The target is mediator of RNA polymerase II transcription subunit 23-like isoform X1 from the ant Anoplolepis gracilipes, possibly just one domain of it. The site combines a lysine-rich helical stretch, a second helical stretch mixing charged and hydrophobic side chains, and the loop that follows.

Target sequence: MNKLVEDIWDNFENTQKMSTETQIANIINDILKVEAIEEAFSCVLVHQPGHENEKITTWQNDLNGVIGGLTKEEQETAVRQFLSMTAAMTNHKRLQLLLSLLQNLVQSNFLSARLVCKYILSDELQYQSEDFWVECFVLIRHIIDRVDYKEVREIMKRCKEKVQTMPAQLNESVQPQLKALENVVEYIFDRNAKKYL

Starting antibody Fv: VH: EVKLVESGGGLVQPGGSLSLSCAASGFDFEFHRMTWVRQPPGKALEWLALINNEVNGGTTEYSASVKGRFTISRDNSQSILYLQMNALRAEDSATYYCTRATILWPGSAYWGQGTTLTVSS VL: DIQMTQSPASLSVSVGETVTITCRATKNVDDEVAWYQQKQGRSPQLLVYAEFLLADGVPSRFSGSGSGTQFSLRINSLQSEDFGNYYCQHYLDVPRTFGGGTKLEIK

Structure prediction before any mutation:
Amino acid sequence: MNKLVEDIWDNFENTQKMSTETQIANIINDILKVEAIEEAFSCVLVHQPGHENEKITTWQNDLNGVIGGLTKEEQETAVRQFLSMTAAMTNHKRLQLLLSLLQNLVQSNFLSARLVCKYILSDELQYQSEDFWVECFVLIRHIIDRVDYKEVREIMKRCKEKVQTMPAQLNESVQPQLKALENVVEYIFDRNAKKYL
Amino acid sequence: EVKLVESGGGLVQPGGSLSLSCAASGFDFEFHRMTWVRQPPGKALEWLALINNEVNGGTTEYSASVKGRFTISRDNSQSILYLQMNALRAEDSATYYCTRATILWPGSAYWGQGTTLTVSS
Amino acid sequence: DIQMTQSPASLSVSVGETVTITCRATKNVDDEVAWYQQKQGRSPQLLVYAEFLLADGVPSRFSGSGSGTQFSLRINSLQSEDFGNYYCQHYLDVPRTFGGGTKLEIK
């Protein structure tokens, strides 16, 4: 067992006695403290050893525990906090890791895909990181199949609107992922939208 | 690259019949809705007909101006859209365009070059 | 059927000016409106869909706006290649009616 994984686990037990905001911040800050392990993650993730999978599993279980105890309104606050802290990342691999934990929360039915998409597309997220927006559209593409098909069109419209209002360089950078998302949304909508003619 | 090429236009007498075709390439034709739009010389665009994709039952819709006289159909194996036009009238004289609509955004993003029908004695 | 009343029917303007073309639906069509440009002797090209979304490759000097029955296409800093005919269309229901068109000419 990796010492960093054990330290994170011990911290999780203590955070269960704190506010939800503090518990989430502690989990994210513990992930951020593993700056030197990024290179080890690259080597280990290719081989899929148990140690790195165990650490990711521990962080995932900690987040599941915190999120699983929340009302719907509290989940919205938690998602906003998580994404706001993730947006402060300058390291692309950490962005990918944090957003993959969020993806798994949705795929494990601890969060609604609709809620995650709603906050990403809200006007409250105004940062301009190319890496963050690229990975956000990758996340949306991976969870959009869990949104009610009647809502995927509006989500896609909001994605296109957000990109249309971006500065030209950022717009160009996210276009490949926006196109990939639109293809998935069209497939989902086509399979379910017989009434739409 | 998406490409739509209409053909089959020509000169026809009133009451006659003519079939238009539209060869499609550069996309998975069977998954897309297709439409016909016409434009009389010097006049506005007129939506005519739509045919759904196979997943949605290949259903068809027509404008009142052509319903009962025109038939839209498709051959997914050859990627060809058709418009059979019967009981033609002088007012059917126009350039006919085939267009591709998506289910998500039914506006016509792709247009052929058009084929011209003239109905005259 | 839903009718689209487009105005003006024609407009004579100079390069560099800003123009606005309007379209009114006889019924609330939500955001299901498109705008097209047709240059002389050419096929129509989609400019705007879903009320305000720009089609691929359309320059940002074009913009769409509106409400459920009133819609506008705005062209800022008009260029020589922008002259031609413009059409609105609703696609809420069938028939997917076009407006009567606006001819945009060089003054």
């Amino acid at each position: 067992m990796n010492k960093l994984v054990e330290d994170i686990w011990d911290n999780f037990e203590n955070t269960q006695k704190m506010s939800t905001e503090t518990q989430i911040a502690n989990i994210i800050n513990d992930i951020l403290k593993v700056e030197a392990i990024e290179e080890a993650f690259s080597c280990v993730l290719v081989h899929q050893p148990g140690h790195e999978n165990e650490k990711i599993t521990t962080w995932q279980n900690d987040l599941n525990g915190v999120i699983g105890g929340l009302t719907k309104e509290e989940q919205e606050t938690a998602v906003r906090q998580f994404l706001s802290m993730t947006a402060a990342m300058t390291n692309h691999k950490r962005l990918q890791l944090l957003l993959s934990l969020l993806q798994n929360l949705v795929q494990s039915n601890f969060l609604s895909a609709r809620l995650v998409c709603k906050y990403i597309l809200s006007d409250e997220l105004q940062y301009q990181s190319e890496d963050f927006w690229v990975e956000c559209f990758v996340l949306i593409r991976h969870i959009i199949d869990r949104v009610d098909y009647k809502e995927v069109r509006e989500i896609m419209k909001r994605c296109k609107e957000k990109v249309q209002t971006m500065p030209a360089q950022l717009n160009e950078s996210v276009q490949p992922q926006l196109k990939a998302l639109e293809n998935v949304v069209e497939y989902i909508f086509d399979r379910n939208a017989k009434k739409y003619l | 690259e998406v490409k739509l090429v209409e053909s089959g236009g020509g000169l026809v007498q009133p009451g006659g019949s003519l079939s238009l075709s539209c060869a499609a390439s550069g996309f998975d034709f069977e998954f897309h809705r297709m439409t016909w739009v016409r434009q009389p010389p010097g006049k506005a665009l007129e939506w005519l007909a739509l045919i759904n994709n196979e997943v949605n039952g290949g259903t068809t819709e027509y404008s009142a101006s052509v319903k009962g006289r025109f038939t839209i159909s498709r051959d997914n194996s050859q990627s060809i859209l058709y418009l059979q036009m019967n009981a033609l009238r002088a007012e059917d004289s126009a350039t006919y365009y085939c267009t591709r609509a998506t289910i998500l955004w039914p506006g016509s993003a792709y247009w052929g070059q058009g084929t011209t029908l003239t109905v005259s004695s | 059927d839903i009718q689209m009343t487009q105005s003006p029917a024609s407009l004579s303007v100079s390069v560099g000016e800003t123009v606005t073309i309007t379209c009114r639906a006889t019924k609330n069509v939500d955001d299901e409106v498109a705008w097209y440009q047709q240059k002389q002797g050419r096929s129509p090209q989609l400019l705007v869909y879903a009320e305000f979304l720009l089609a691929d490759g359309v320059p940002s000097r074009f913009s769409g706006s509106g409400s459920g029955t009133q819609f506008s296409l705005r062209i800022n800093s008009l260029q020589s290649e922008d002259f031609g005919n413009y059409y609105c269309q609703h696609y809420l229901d069938v028939p997917r009616t076009f407006g009567g068109g606006t001819k945009l000419e060089i003054k």

Numbering is sequential along each chain. Antibody residues are marked VH or VL, and unmarked residues belong to the target. Each mutant is built on and compared with the template, the best design so far. Nothing here is measured: all structures and outcomes are computed predictions.

## Mutant 1: VH F31I + VL L53V

VH F31, in CDR-H1, has no steady target contact, while VL L53, in CDR-L2, packs against K160 and E161. This mutant is predicted to bind far less tightly than the template, which is kept. The mutant cannot be placed on the target with confidence. The shorter valine might lose those contacts, but either mutation could be responsible.

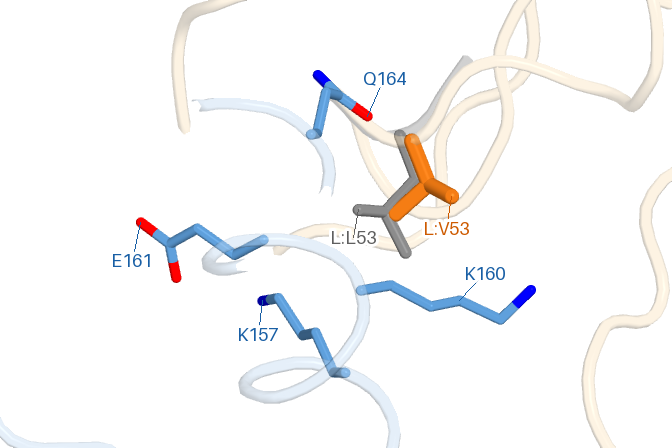
VL L53V beside K157, K160, E161 and Q164, with the old side chain gray, the new one orange and target residues blue. Here and below, any dashes link polar atoms that lie close in one sampled model; the text counts only contacts that most of the models share.

## Mutant 2: VH N52K + VH T102Y

VH N52, in CDR-H2, grazes L197, and VH T102, in CDR-H3, rests against E186. The predicted grip neither tightens nor loosens appreciably, so the template stays. The lysine also just grazes L197, and the tyrosine finds no steady partner. VH N53 and VH N56 lose hydrogen bonds to D190, perhaps offset by new packing of VH F31 on D190 and VL L53 on K157.

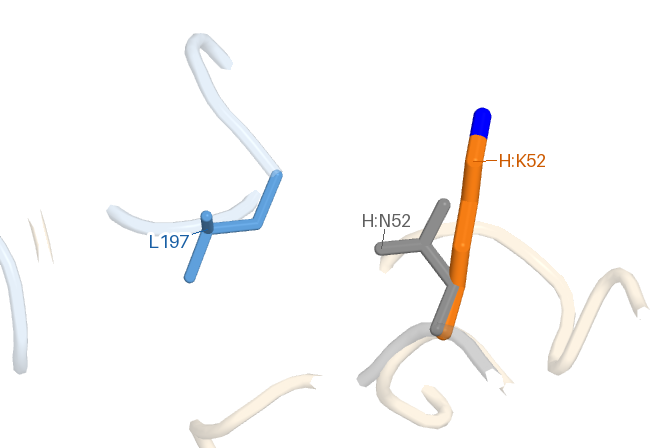
VH N52K near L197, with the old binder laid onto the new pose.

## Mutant 3: VH F31K + VH L104Q

VH F31 has no steady partner. VH L104, in CDR-H3, packs against R153, V185 and F189, and its backbone hydrogen-bonds to R153. Swapping in this pair is expected to leave a much weaker binder, and neither mutation is kept. The lysine makes no steady contact, and the glutamine packs only against E186. A polar amide probably suits the hydrophobic V185 and F189 patch poorly, though the lysine may contribute.

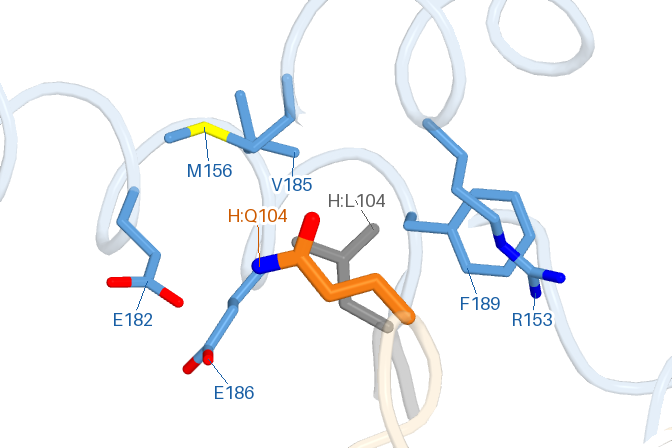
VH L104Q with R153, V185, E186 and F189.

## Mutant 4: VH L104V + VL E51G

VH L104 occupies that patch, while VL E51, in CDR-L2, brushes K157. The model estimates that the pair diminishes binding, so the template stands. Valine preserves the leucine's contacts and adds E186, but the glycine has no steady contact and neighboring VL A50 stops packing against K157. The smaller valine may fill the patch less well, or glycine may loosen CDR-L2.

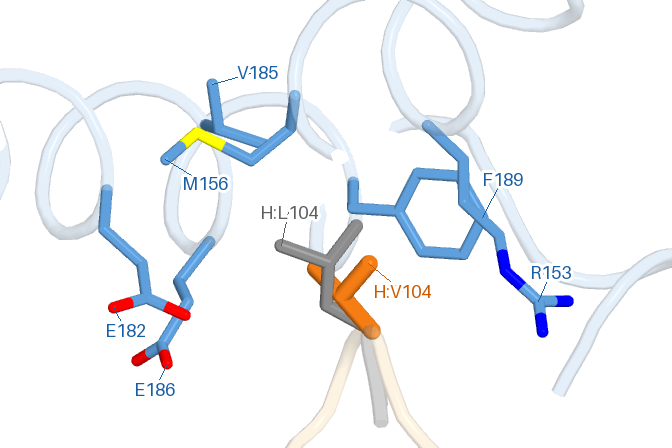
VH L104V with R153, V185, E186 and F189.

## Mutant 5: VH I103T + VL F52S

VH I103, in CDR-H3, packs against F189 and D190. VL F52, in CDR-L2, lies against K157 and E161, with a backbone hydrogen bond to Q164. This mutant is predicted to bind more tightly, and it becomes the template.

Threonine retains the packing and adds hydrogen bonds to E186 and D190, as suits a hydroxyl among carboxylates. Serine keeps only the Q164 bond, but VL A50 gains a backbone hydrogen bond to K157 and VL E51 a salt bridge with it. Removing the ring may let CDR-L2 settle around that lysine, although neither mutation can be credited alone.

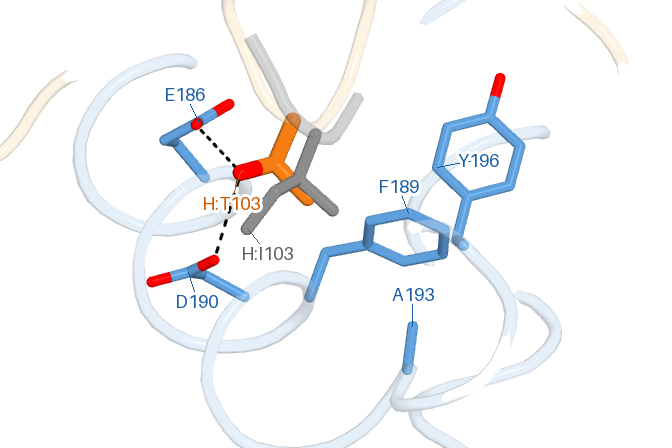
VH I103T with E186, F189 and D190.

## Mutant 6: VH R33Y + VH T103I

VH R33, in CDR-H1, now only skims D190 and L197, while VH T103 hydrogen-bonds to E186 and D190. The modelled grip is about the same, and the template is retained. The restored isoleucine loses those bonds, but it joins the tyrosine and VH N52 in packing against L197. Either this packing compensates, or the threonine's bonds matter little.

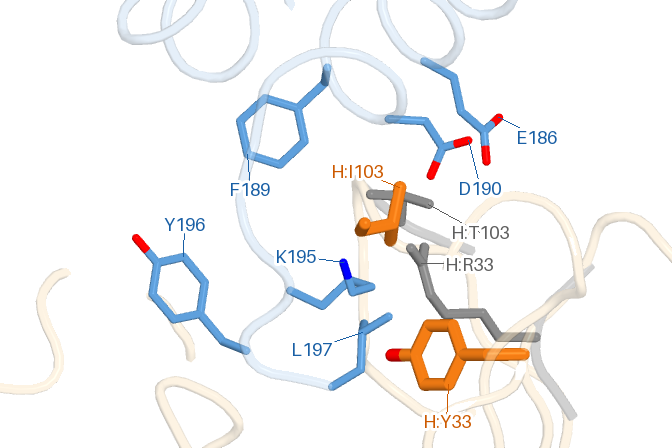
VH T103I + VH R33Y with E186, F189, D190 and L197.

## Mutant 7: VH L104N + VL E51D

VH L104 packs against R153, V185, E186 and F189, and VL E51 forms a salt bridge with K157. These mutations are predicted to leave a far weaker binder and are dropped. Asparagine keeps only the backbone bond to R153, the shorter aspartate scarcely reaches K157, and VH W105 loses its packing against K160. Lost hydrophobic contact and lost charge pairing probably both contribute.

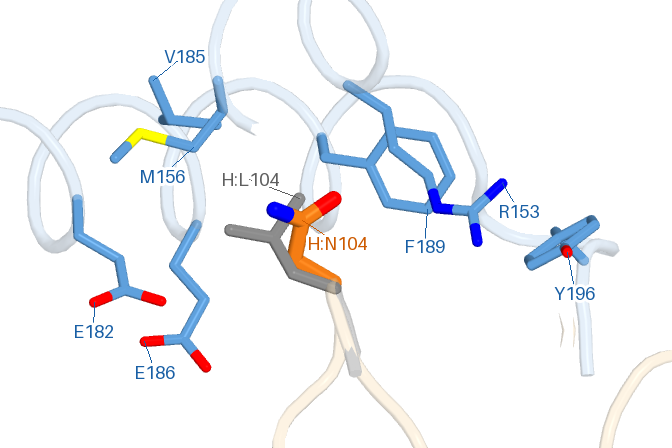
VH L104N with R153, V185, E186 and F189.

## Mutant 8: VH R33N + VL R96K

Both arginines lightly touch L197, VL R96 from CDR-L3, and VH R33 also skims D190. The model estimates little change in binding, so the template remains. Neither replacement makes steady contact, and VH T103 shifts its packing from D190 to L197. The arginines seem to contribute little here.

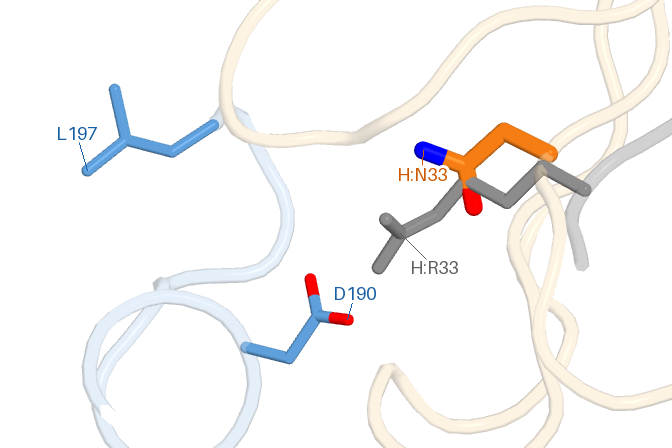
VH R33N near D190 and L197.

## Mutant 9: VH T103K + VH L104D

VH T103 hydrogen-bonds to E186 and D190, and VH L104 covers V185 and F189. This mutant is expected to bind much less tightly, and it is set aside. The lysine forms a salt bridge with D190, but the aspartate loses the hydrophobic contacts and sits near the like-charged E186. VH W105 also stops packing against M156 and K160. Repulsion and a disturbed CDR-H3 plausibly outweigh the new bridge.

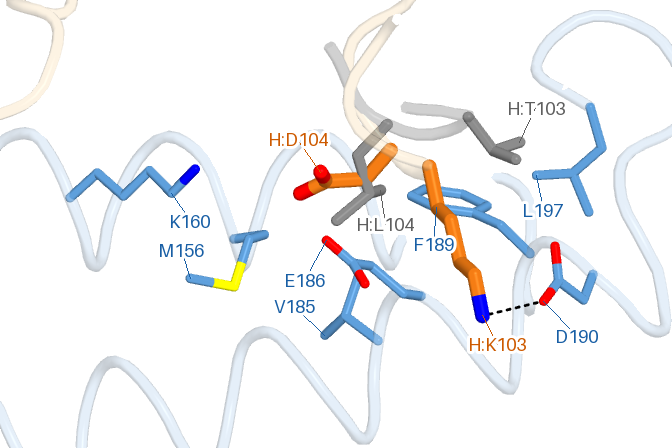
VH L104D + VH T103K with V185, E186, F189 and D190.

## Mutant 10: VL Y49A + VL L53R

The framework residue VL Y49 packs against K160 and hydrogen-bonds to it, while VL L53 lies across K157, K160 and E161. The predicted grip loosens sharply, leaving the template in place. No reliable pose emerges, so any explanation is tentative: alanine removes the ring and hydroxyl that hold K160, and arginine brings positive charge toward two lysines.

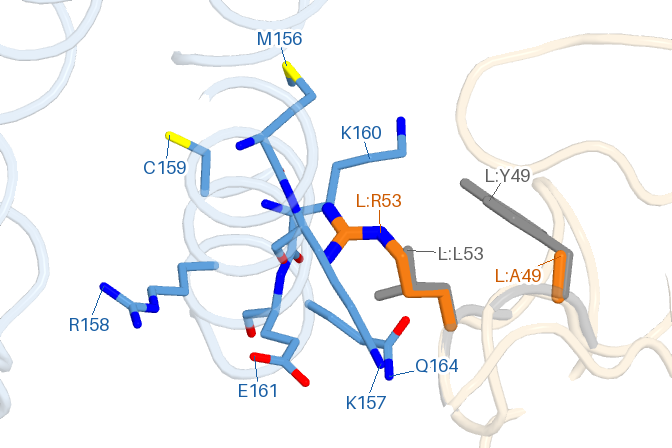
VL L53R + VL Y49A near K157, K160 and E161, with the mutant laid onto the template's pose.

## Mutant 11: VL L53F + VL L54P

VL L53 rests on K157, K160 and E161. Its neighbor VL L54 packs against Q164 and hydrogen-bonds to it through the backbone. Swapping in both mutations is expected to give a much weaker binder, so neither is kept. The pose is again uncertain. Phenylalanine may fit poorly, while proline lacks a backbone NH and could distort the loop.

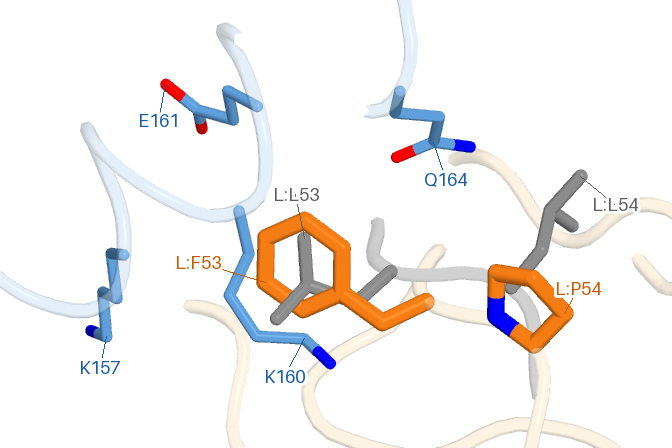
VL L53F + VL L54P with K157, K160, E161 and Q164.

## Mutant 12: VL S52R + VL Y91K

VL S52 makes a backbone hydrogen bond to Q164, and VL Y91, in CDR-L3, grazes R153. The model estimates essentially unchanged binding, and the template stays. Arginine preserves the Q164 bond, while the lysine merely brushes L197. A contact made through the backbone can evidently survive a very different side chain.

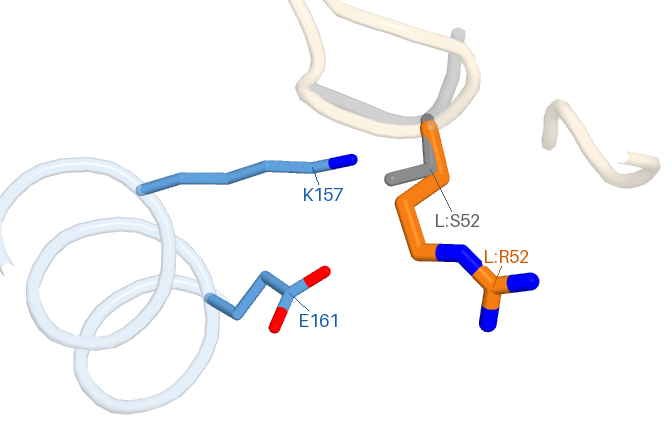
VL S52R near K157 and E161.

## Mutant 13: VH V55I + VL L54M

VH V55, in CDR-H2, skims D190, and VL L54 engages Q164. This mutant is predicted to bind about as tightly as the template, which is retained. Isoleucine still only skims D190, and methionine keeps both the packing and the backbone bond at Q164, probably because both mutations are conservative.

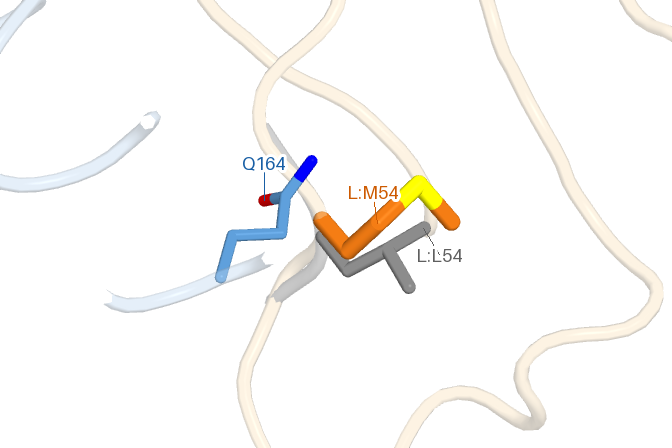
VL L54M beside Q164.

## Mutant 14: VH H32K + VH N56K

VH H32, in CDR-H1, has no steady contact, while VH N56, in CDR-H2, hydrogen-bonds to D190. The predicted grip tightens, and this mutant becomes the template.

VH K32 forms salt bridges with E186 and D190, and VH K56 hydrogen-bonds to the backbone of F189, N192 and K194. Nearby, VH D28 gains a salt bridge with R191 and VH F31 packs against it, although VH L104 loses its packing on R153 and E186. The long, positive side chains likely suit the acidic surface and the carbonyls exposed where the helix ends, but their separate shares are unknown.

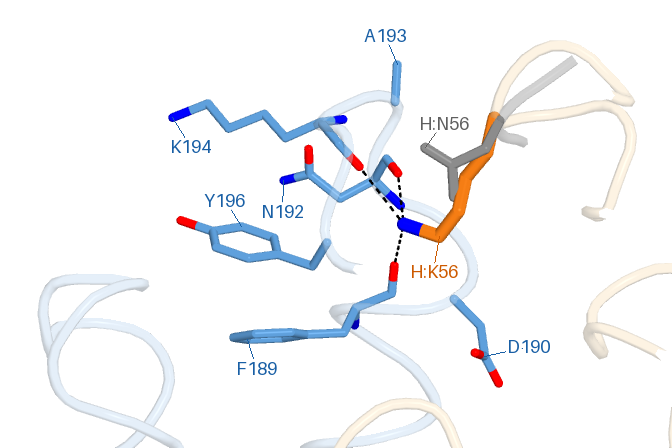
VH N56K with F189, D190, N192 and K194, with the old binder laid onto the new pose.

## The resulting design

The best design carries VH H32K + VH N56K + VH I103T + VL F52S. It is predicted to bind better than the starting Fv, with moderate confidence in the interface.

Final sequence: VH: EVKLVESGGGLVQPGGSLSLSCAASGFDFEFKRMTWVRQPPGKALEWLALINNEVKGGTTEYSASVKGRFTISRDNSQSILYLQMNALRAEDSATYYCTRATTLWPGSAYWGQGTTLTVSS VL: DIQMTQSPASLSVSVGETVTITCRATKNVDDEVAWYQQKQGRSPQLLVYAESLLADGVPSRFSGSGSGTQFSLRINSLQSEDFGNYYCQHYLDVPRTFGGGTKLEIK

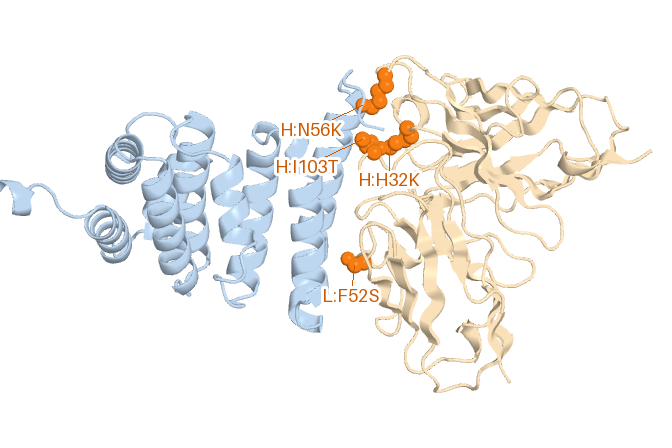
The whole final complex, with the target pale blue, the binder pale orange and side chains that differ from the start as orange spheres.

## What the target favors

Because every mutant pairs two mutations, preferences at single positions are inferences. The predictions favor a hydrophobic center, with VH L104 against M156, V185 and F189 and the unmutated VH W105 beside it. Around this they favor complementary charges: VH K32 facing E186 and D190, VH D28 facing R191, VL E32 facing R153, and VL D31 and VL E51 facing K157. VH K56 supplies a long hydrogen-bond donor for the backbone at the helix end, while VL Y49 and VL L53 hold K160.

There appears to be latitude for threonine or isoleucine at VH 103, serine or arginine at VL 52, leucine or methionine at VL 54, and varied side chains at VH 33. The predictions argue against smaller, polar or acidic residues at VH 104, shortening VL E51, replacing VL L53 or VH F31, removing the VL Y49 ring, and placing proline at VL 54.